Designing a minibinder against TsaE

The binder covers a patch of helix and adjoining loops on TsaE, a bacterial tRNA threonylcarbamoyladenosine biosynthesis protein. This surface mixes nonpolar side chains with acidic and other polar groups.

Target sequence: MTIETNNPEETIELGKRLGLGLTKGTIIGFFGDLGSGKTTMIKGIAQGLGVKDLVKSPSFVVVTEYQGKFPVYHIDLYRINKPDELLEIGFFDYLYGDGVSLVEWAERAGNLLPDNAVKIKIEIINHNQRRITITNLSQPL

Starting binder sequence: MSRYAFRFIRRLRRELSRNIPFSLKDANGILNVFYAFGSPEAFEELERLLQSYFSRHGEPFEFRPER

Here is the predicted structure of the unmutated complex.
């Protein structure tokens, strides 16, 4: 499905709607350029999952865990260049674990992102507008 | 090989008893990372688990190393 948002608040609200419906074990890969709104949407998703913590873009931390109605693993692959680094951070343990995995820069995982993972592509249309494409979602929004 | 490899294998053993879906492609991709970067023990245990899982589901699994 494809949805356009006109400001960051609409992107957060879309994320919140998505988060309310997520089930344990869901894997979401995010695709989009720097500044496209990946972390903005993740803030919304985390809110929908009941996370109370401040969600922010990781700087030097590859994985941040939050607690919502189940664990939320915020994984930022921006600095990952090789598959052995995925083992070093416990990537598969998070993905196939007991929570929801939200993977920024998911293209860095290549074919190690499961084919059935939810994929969210965020395209910049202009300063305020985003086009958000969601694939492999098991339940419609 | 990190402690996460053996933790993953233990968790996977529990989850496969619940018939969690796993594609042949996903299984081969993960096993290739273990083949290239894991210990021989971790690779062999993971391969055995995946072969057992797919055999029970009527889908023979054959590990295909990447070049």
């Amino acid at each position: 499905m494809t949805i356009e948002t006109n400001n960051p608040e609409e992107t957060i609200e879309l994320g919140k709607r998505l988060g309310l419906g997520l089930t344990k074990g869901t894997i979401i890969g995010f695709f989009g350029d720097l500044g496209s709104g990946k972390t903005t949407m993740i803030k919304g998703i985390a809110q929908g999952l009941g996370v109370k913590d401040l969600v922010k873009s990781p700087s030097f931390v590859v994985v941040t865990e939050y607690q919502g109605k189940f664990p939320v693993y915020h994984i930022d692959l921006y600095r990952i260049n090789k598959p052995d680094e995925l083992l070093e951070i416990g990537f598969f343990d998070y993905l196939y674990g007991d929570g929801v995995s939200l993977v920024e820069w998911a293209e860095r995982a290549g074919n190690l992102l499961p084919d059935n993972a939810v994929k969210i592509k965020i395209e910049i249309i202009n300063h305020n507008q985003r086009r958000i494409t969601i694939t492999n979602l098991s339940q419609p929004l | 090989m990190s402690r996460y490899a053996f933790r993953f294998i233990r968790r996977l053993r529990r989850e496969l008893s619940r018939n969690i879906p796993f594609s042949l492609k996903d299984a081969n991709g993960i096993l290739n990372v273990f083949y290239a970067f894991g210990s021989p023990e971790a690779f062999e245990e993971l391969e055995r688990l995946l072969q057992s899982y797919f055999s029970r589901h009527g889908e023979p699994f054959e590990f295909r190393p990447e070049r």

The patch lies between Pro83 and Asn116 of the target. The binder has 67 residues, so any higher number belongs to TsaE. All structures and outcomes here come from computation, not measurement. Each candidate is made from, and compared with, the parent: the best design so far. The first parent is the starting binder, which has no reliable predicted position on the target.

1. Problem: What do the substitutions F8W and F37L do to the starting binder? Solution: Computed binding goes down. An aromatic side chain grows in the binder's first helix, and a ring is lost from its second. Neither design docks reliably, so contacts cannot explain the drop.

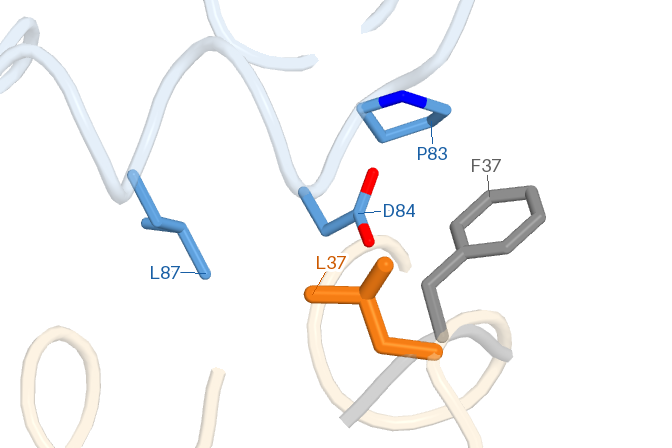
F37L near target Pro83, Asp84 and Leu87, with the parent laid onto the candidate's pose, the old side chain gray, the new one orange and target residues blue. Each close-up shows one of several predicted models, with close polar atoms joined by dashes; only those that persist from model to model count as bonds in the text.

2. Problem: How do E15Q, A36E and F37Y fare together? Solution: Computed binding stays about level, and the parent is kept. A negative charge leaves the first helix, another appears in the second, and ring 37 gains a hydroxyl. The binder's placement remains uncertain.

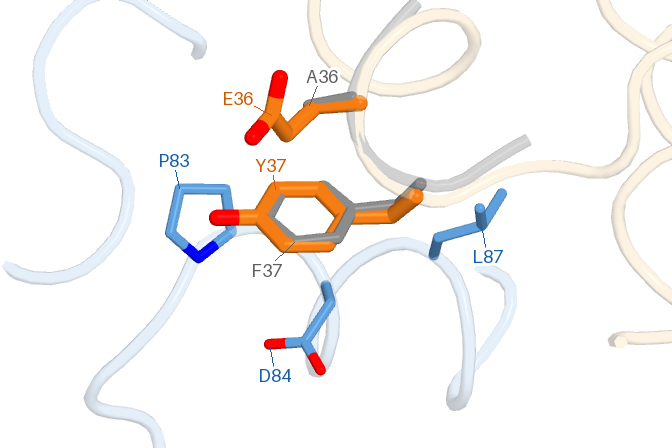
F37Y and A36E beside target Pro83, Asp84 and Leu87.

3. Problem: What if E15Q is paired with G29A? Solution: Computed binding goes up, and this becomes the parent. The binder now has a defined pose, with Gln15 grazing target Tyr96 and Ala29 resting against Asn111. Removing a negative charge may suit this acidic surface, and alanine may steady the second helix, but neither effect is isolated.

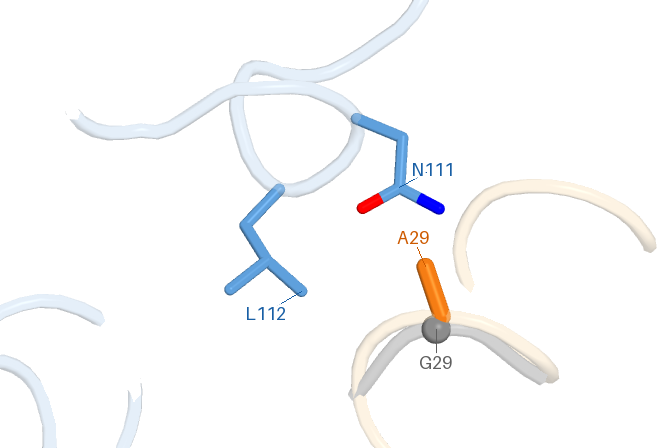
G29A beside target Asn111 and Leu112.

4. Problem: What follows from R7Y and G38Y? Solution: Computed binding falls. In the parent, Arg7 forms a salt bridge with target Asp93, and loop residue Gly38 brushes Leu87. The candidate cannot be placed reliably. Losing the charge pair or crowding the loop could be responsible.

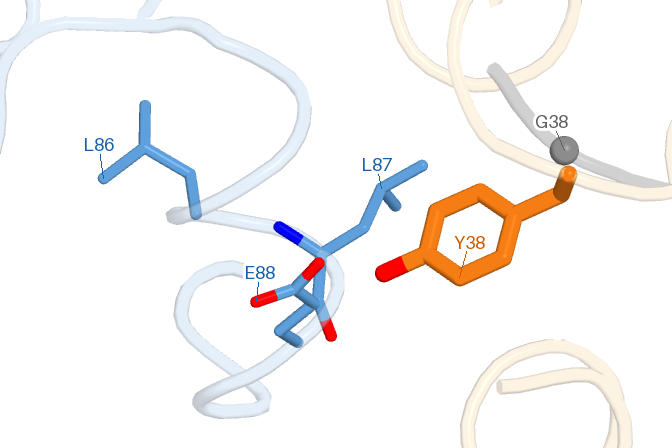
G38Y near target Leu86, Leu87 and Glu88, with the candidate laid onto the parent's pose.

5. Problem: How does the binder respond to D26W and I30Y in its second helix? Solution: Computed binding drops sharply. The parent's Asp26 lies against target Pro114 and hydrogen-bonds to the Asp115 backbone, despite that residue's like charge, while Ile30 meets Phe92 and Tyr96. No dependable pose survives, perhaps because the larger rings do not fit.

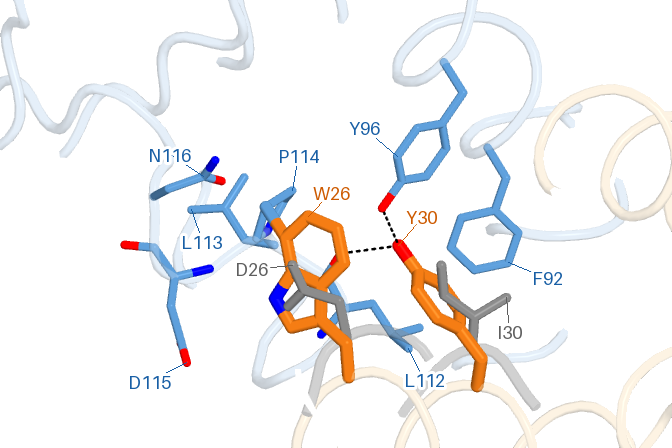
D26W and I30Y near target Phe92, Tyr96, Pro114 and Asp115.

6. Problem: What is the effect of M1Y with F8K? Solution: The pair lowers computed binding. Met1 only skims target Leu87 and Glu88, whereas Phe8 sits against Phe92, Asp93 and Tyr96. The candidate's pose is uncertain, plausibly because a charged lysine cannot replace that aromatic packing, though Tyr1 may contribute.

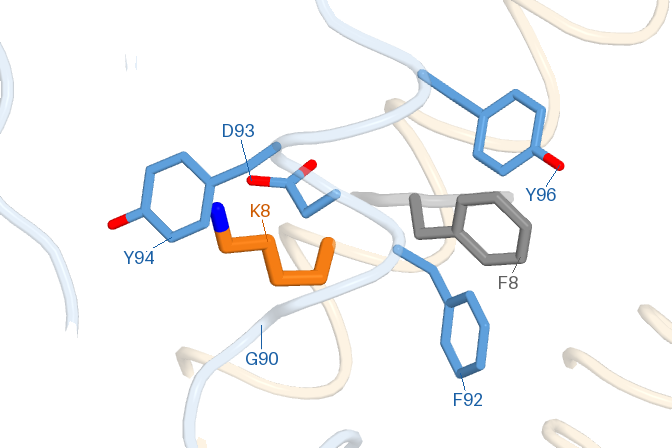
F8K near target Phe92, Asp93 and Tyr96, with the candidate laid onto the parent's pose.

7. Problem: And M1Y with F37N? Solution: Computed binding goes down here too. The parent's Phe37 covers target Pro83 and Asp84, and the candidate has no clear placement. A small polar asparagine probably covers proline poorly, but M1Y appears in both this candidate and the previous one and could account for either drop.

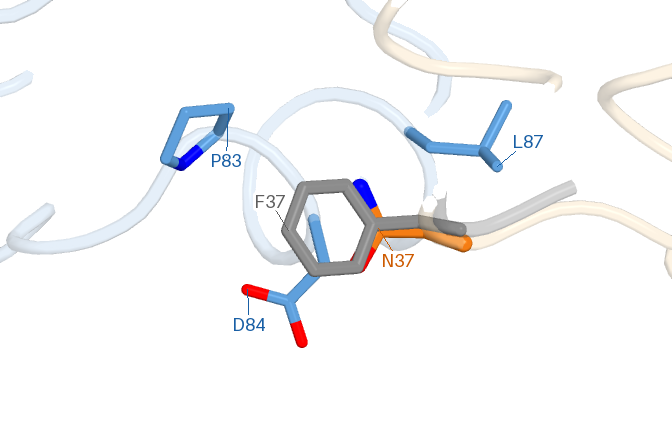
F37N beside target Pro83, Asp84 and Leu87.

8. Problem: What comes of R18K and K25R, which both preserve charge? Solution: Computed binding rises, and both are carried forward. Position 18 has no consistent target contact in either form. Lys25 forms a salt bridge with target Asp115; Arg25 still touches that residue but instead hydrogen-bonds to the backbones of Asn111 and Leu113. Elsewhere, Asp26 loses its close like-charge encounter with Asp115, and Ile30 leaves Tyr96. Arginine's several hydrogen-bond donors may suit this target loop.

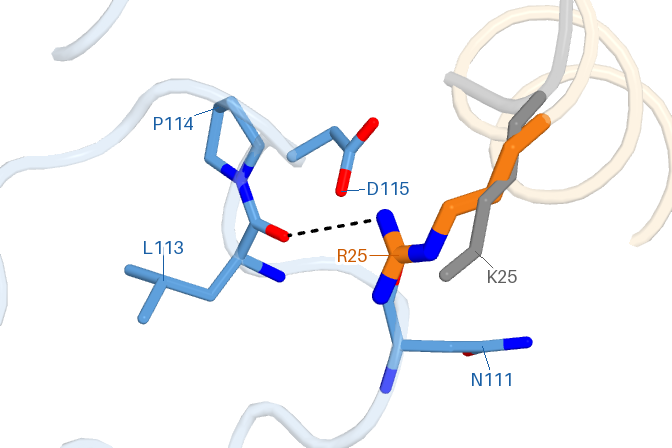
K25R beside target Asn111, Leu113, Pro114 and Asp115.

9. Problem: Where do M1L and F37Y take computed binding? Solution: It goes down. Leu1 keeps methionine's contact with target Leu87 and adds Glu88, Tyr37 covers Pro83 and Asp84 as phenylalanine does, and Ile30 regains Tyr96. These contacts do not explain the decline.

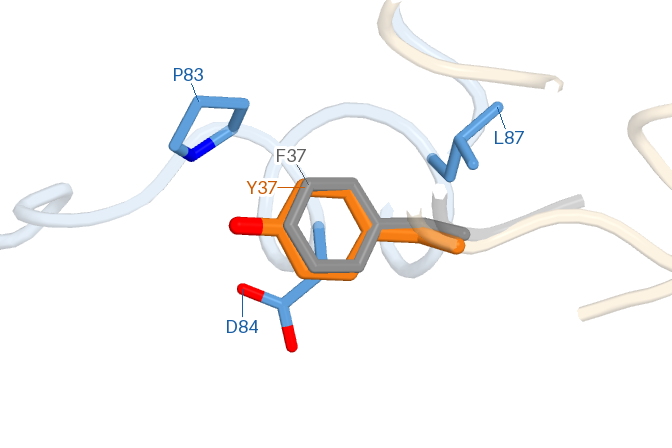
F37Y beside target Pro83, Asp84 and Leu87.

10. Problem: What happens when F37Y comes with R11L? Solution: Computed binding climbs steeply, giving a new parent. Arg11's salt bridge and backbone hydrogen bond to target Asp93 give way to leucine packing against Asp93 and Tyr96. Tyr37 keeps the same partners. Gln15 gains hydrogen bonds to the Gly97 backbone and Asp98, and Lys18 pairs with Asp98, while Tyr4 and Arg7 lose some packing. Leucine may let the first helix settle differently, although it is not tested alone.

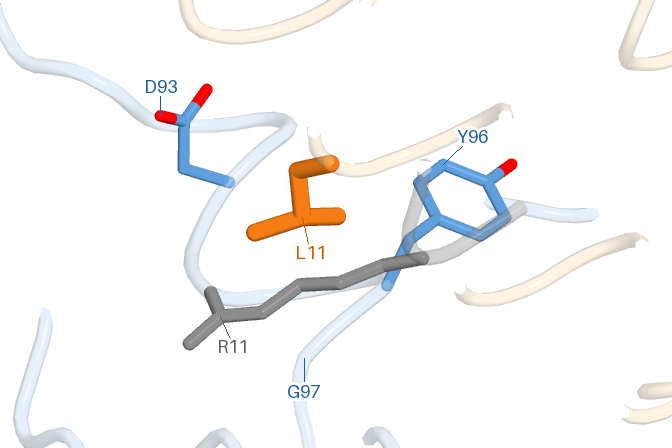
R11L beside target Asp93, Tyr96 and Gly97.

11. Problem: How do Y4E and F22Q perform? Solution: Computed binding goes far down. Tyr4's packing against target Glu88 is replaced by a negative charge near Asp93. Position 22 leaves Tyr96 and only grazes Asn116. Despite some new contacts elsewhere, Gln15 and Arg25 lose hydrogen bonds. Charge repulsion and lost aromatic packing are both plausible causes.

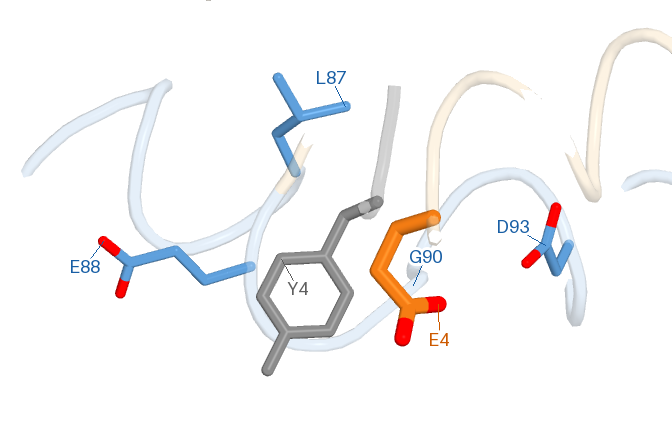
Y4E near target Leu87, Glu88, Gly90 and Asp93.

12. Problem: What do M1I, Q15N and Y37V do together? Solution: They bring computed binding down. Of Met1's target partners, Asp84, Leu87 and Glu88, Ile1 retains only the last. Asn15 keeps a hydrogen bond to the Tyr96 backbone but loses Gly97 and Asp98, and Val37 loses Pro83. Lys18's salt bridge also disappears. The shorter side chains may lack the necessary reach.

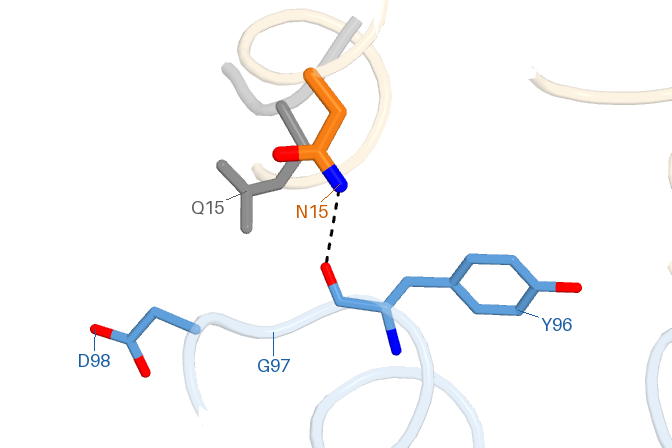
Q15N beside target Tyr96, Gly97 and Asp98.

13. Problem: What is the result of M1L, Y4P and A42P? Solution: Computed binding goes up, and all three enter the parent. Leu1 keeps only the contact with target Glu88, and Pro4 rests on Leu87, whereas Tyr4 meets Glu88. Position 42, in the third helix, has no regular target partner before or after. Proline often suits the start of a helix, so the gain may reflect binder shape; the contacts offer no clear explanation.

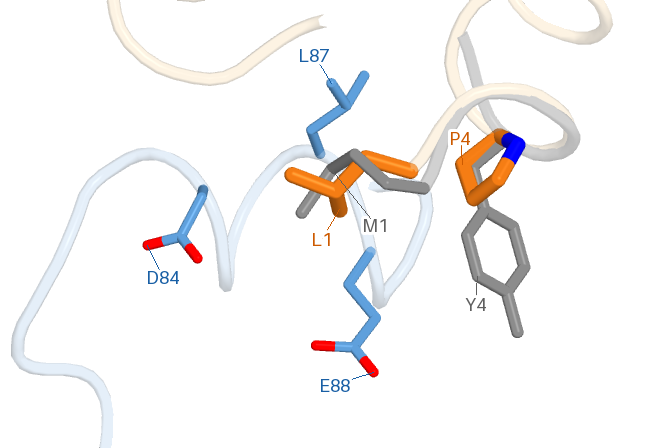
M1L and Y4P near target Asp84, Leu87 and Glu88.

14. Problem: What does Q51R do alone? Solution: It raises computed binding and is carried forward. Neither glutamine nor arginine at this third-helix position touches the target consistently, so direct contacts do not explain the gain. Longer-range attraction to the acidic patch is one possibility.

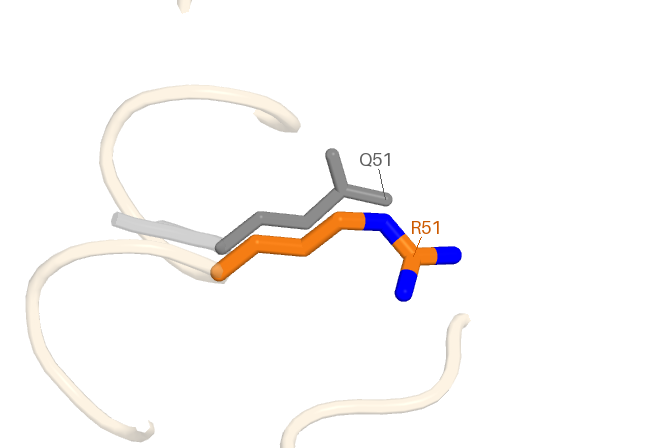
Q51R, with no target residue close enough to be drawn.

15. Problem: How does a candidate with A5D, L11Q and D26R compare? Solution: Its computed binding is much lower. In the parent, Ala5 brushes target Leu87, Leu11 lies against Asp93 and Tyr96, and Asp26 meets Pro114 and the Asp115 backbone. The candidate has no trustworthy pose. Making two nonpolar positions polar may spoil packing, and arginine cannot accept a hydrogen bond as aspartate's side chain can.

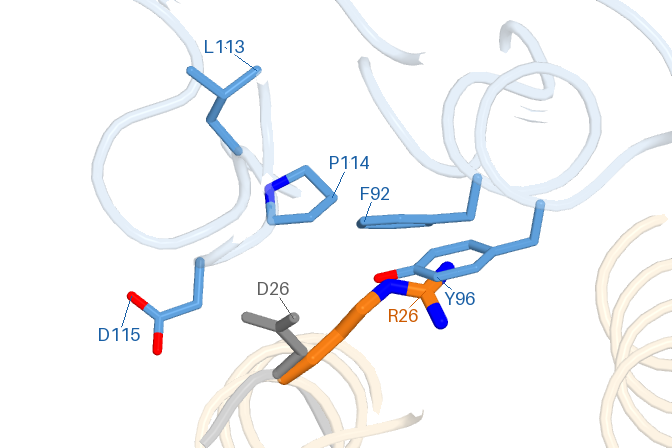
D26R near target Leu113, Pro114 and Asp115, with the candidate laid onto the parent's pose.

16. Problem: What about P4A with F22G? Solution: A large fall in computed binding follows. The parent's Pro4 rests against target Leu87 and Glu88, and Phe22 against Tyr96; the candidate's placement is unresolved. Both substitutions remove packing surface and free the backbone, either of which might unsettle the interface.

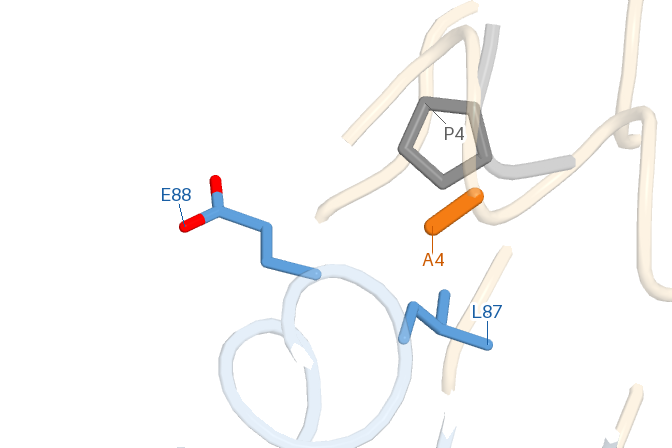
P4A beside target Leu87 and Glu88.

17. Problem: What happens with F22Y, I30N and Y37W? Solution: Computed binding goes down steeply. The parent uses Phe22 against target Tyr96, Ile30 against Phe92 and Tyr96, and Tyr37 against Pro83 and Asp84. The candidate does not dock convincingly. Polar asparagine seems ill suited to the aromatic pair, but the two enlarged side chains could also matter.

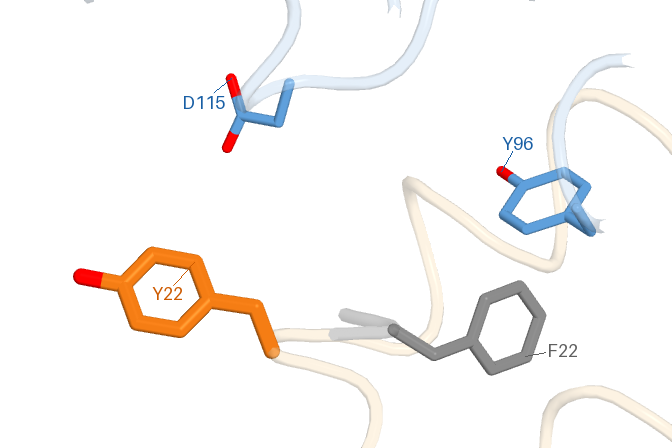
F22Y near target Tyr96 and Asp115, with the candidate laid onto the parent's pose.

18. Problem: Which way do P4L and R7Y move computed binding? Solution: Down, by a wide margin. Leu4 only skims target Leu87 and Glu88, where proline packs, and Tyr7 touches Asp93 without arginine's salt bridge. Leu11 and Ile20 lose Tyr96, though Gln15 and Val33 gain packing. Together with candidate 4, this suggests that the charge at position 7 matters, although R7Y is never isolated.

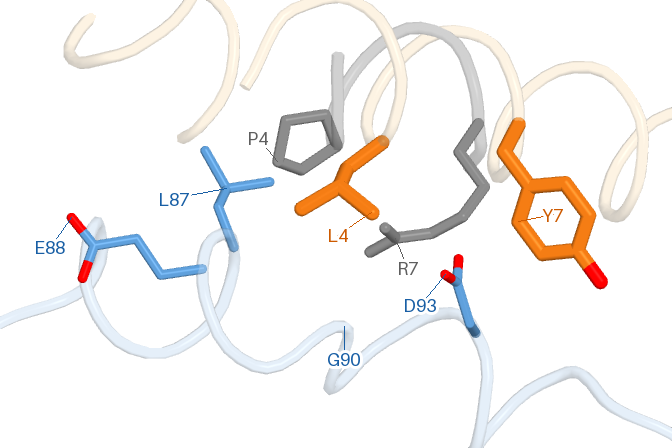
P4L and R7Y near target Leu87, Glu88, Gly90 and Asp93.

19. Problem: How do K18R, R25D and I30R fare? Solution: Computed binding falls heavily. The parent's Lys18 pairs with target Asp98, Arg25 engages Asn111 and Asp115, and Ile30 lies against Phe92 and Tyr96. No reliable pose remains. Asp25 would probably repel Asp115, and Arg30 would bring a charge into nonpolar packing.

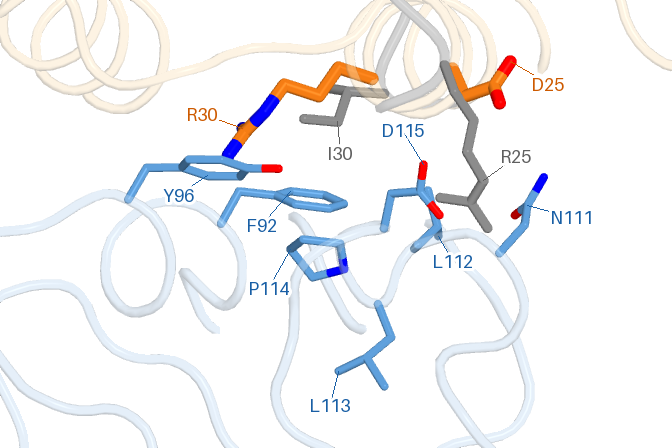
I30R and R25D near target Phe92, Tyr96, Asn111 and Asp115, with the candidate laid onto the parent's pose.

The best design is candidate 14, with a confidently predicted interface and computed binding far above the start. It carries M1L, Y4P, R11L, E15Q, R18K, K25R, G29A, F37Y, A42P and Q51R.

Final binder sequence: LSRPAFRFIRLLRRQLSKNIPFSLRDANAILNVFYAYGSPEPFEELERLLRSYFSRHGEPFEFRPER

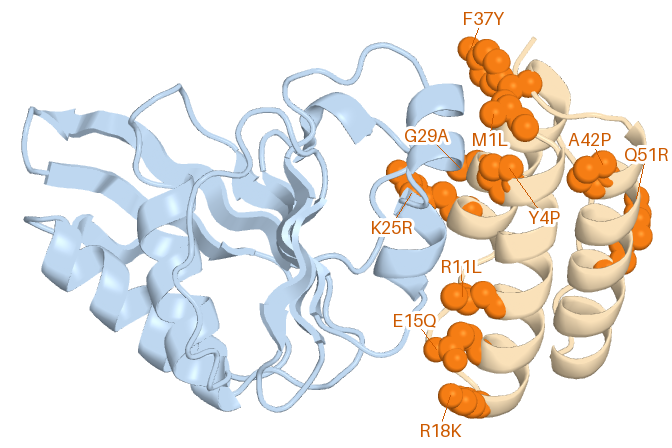
The final complex, with the target pale blue, the binder pale orange and side chains that differ from the start as orange spheres.

The predictions favor a binder that surrounds target Phe92 and Tyr96 with nonpolar side chains, here Phe8, Leu11, Ile20, Phe22 and Ile30. Packing continues over the target's Pro83 to Glu88 stretch through Leu1, Pro4, Val33, Phe34 and an aromatic ring at position 37.

Around this core they favor matched polar groups: Arg7 for target Asp93, Lys18 for Asp98, and Gln15 with enough reach for Asp98 and the nearby backbone. Along target Asn111 to Asp115, Arg25, Asp26 and Glu66 supply hydrogen bonds, and the small Ala29 packs. Arginine is also favored at position 51, outside the interface.

Because most substitutions come in groups, the cautions are inferences. The predictions disfavor polar or charged replacements at binder positions 8, 11, 22 and 30, acids at 4 and 25, an uncharged ring at 7, bulky residues at 26, and shorter side chains at 15 and 37.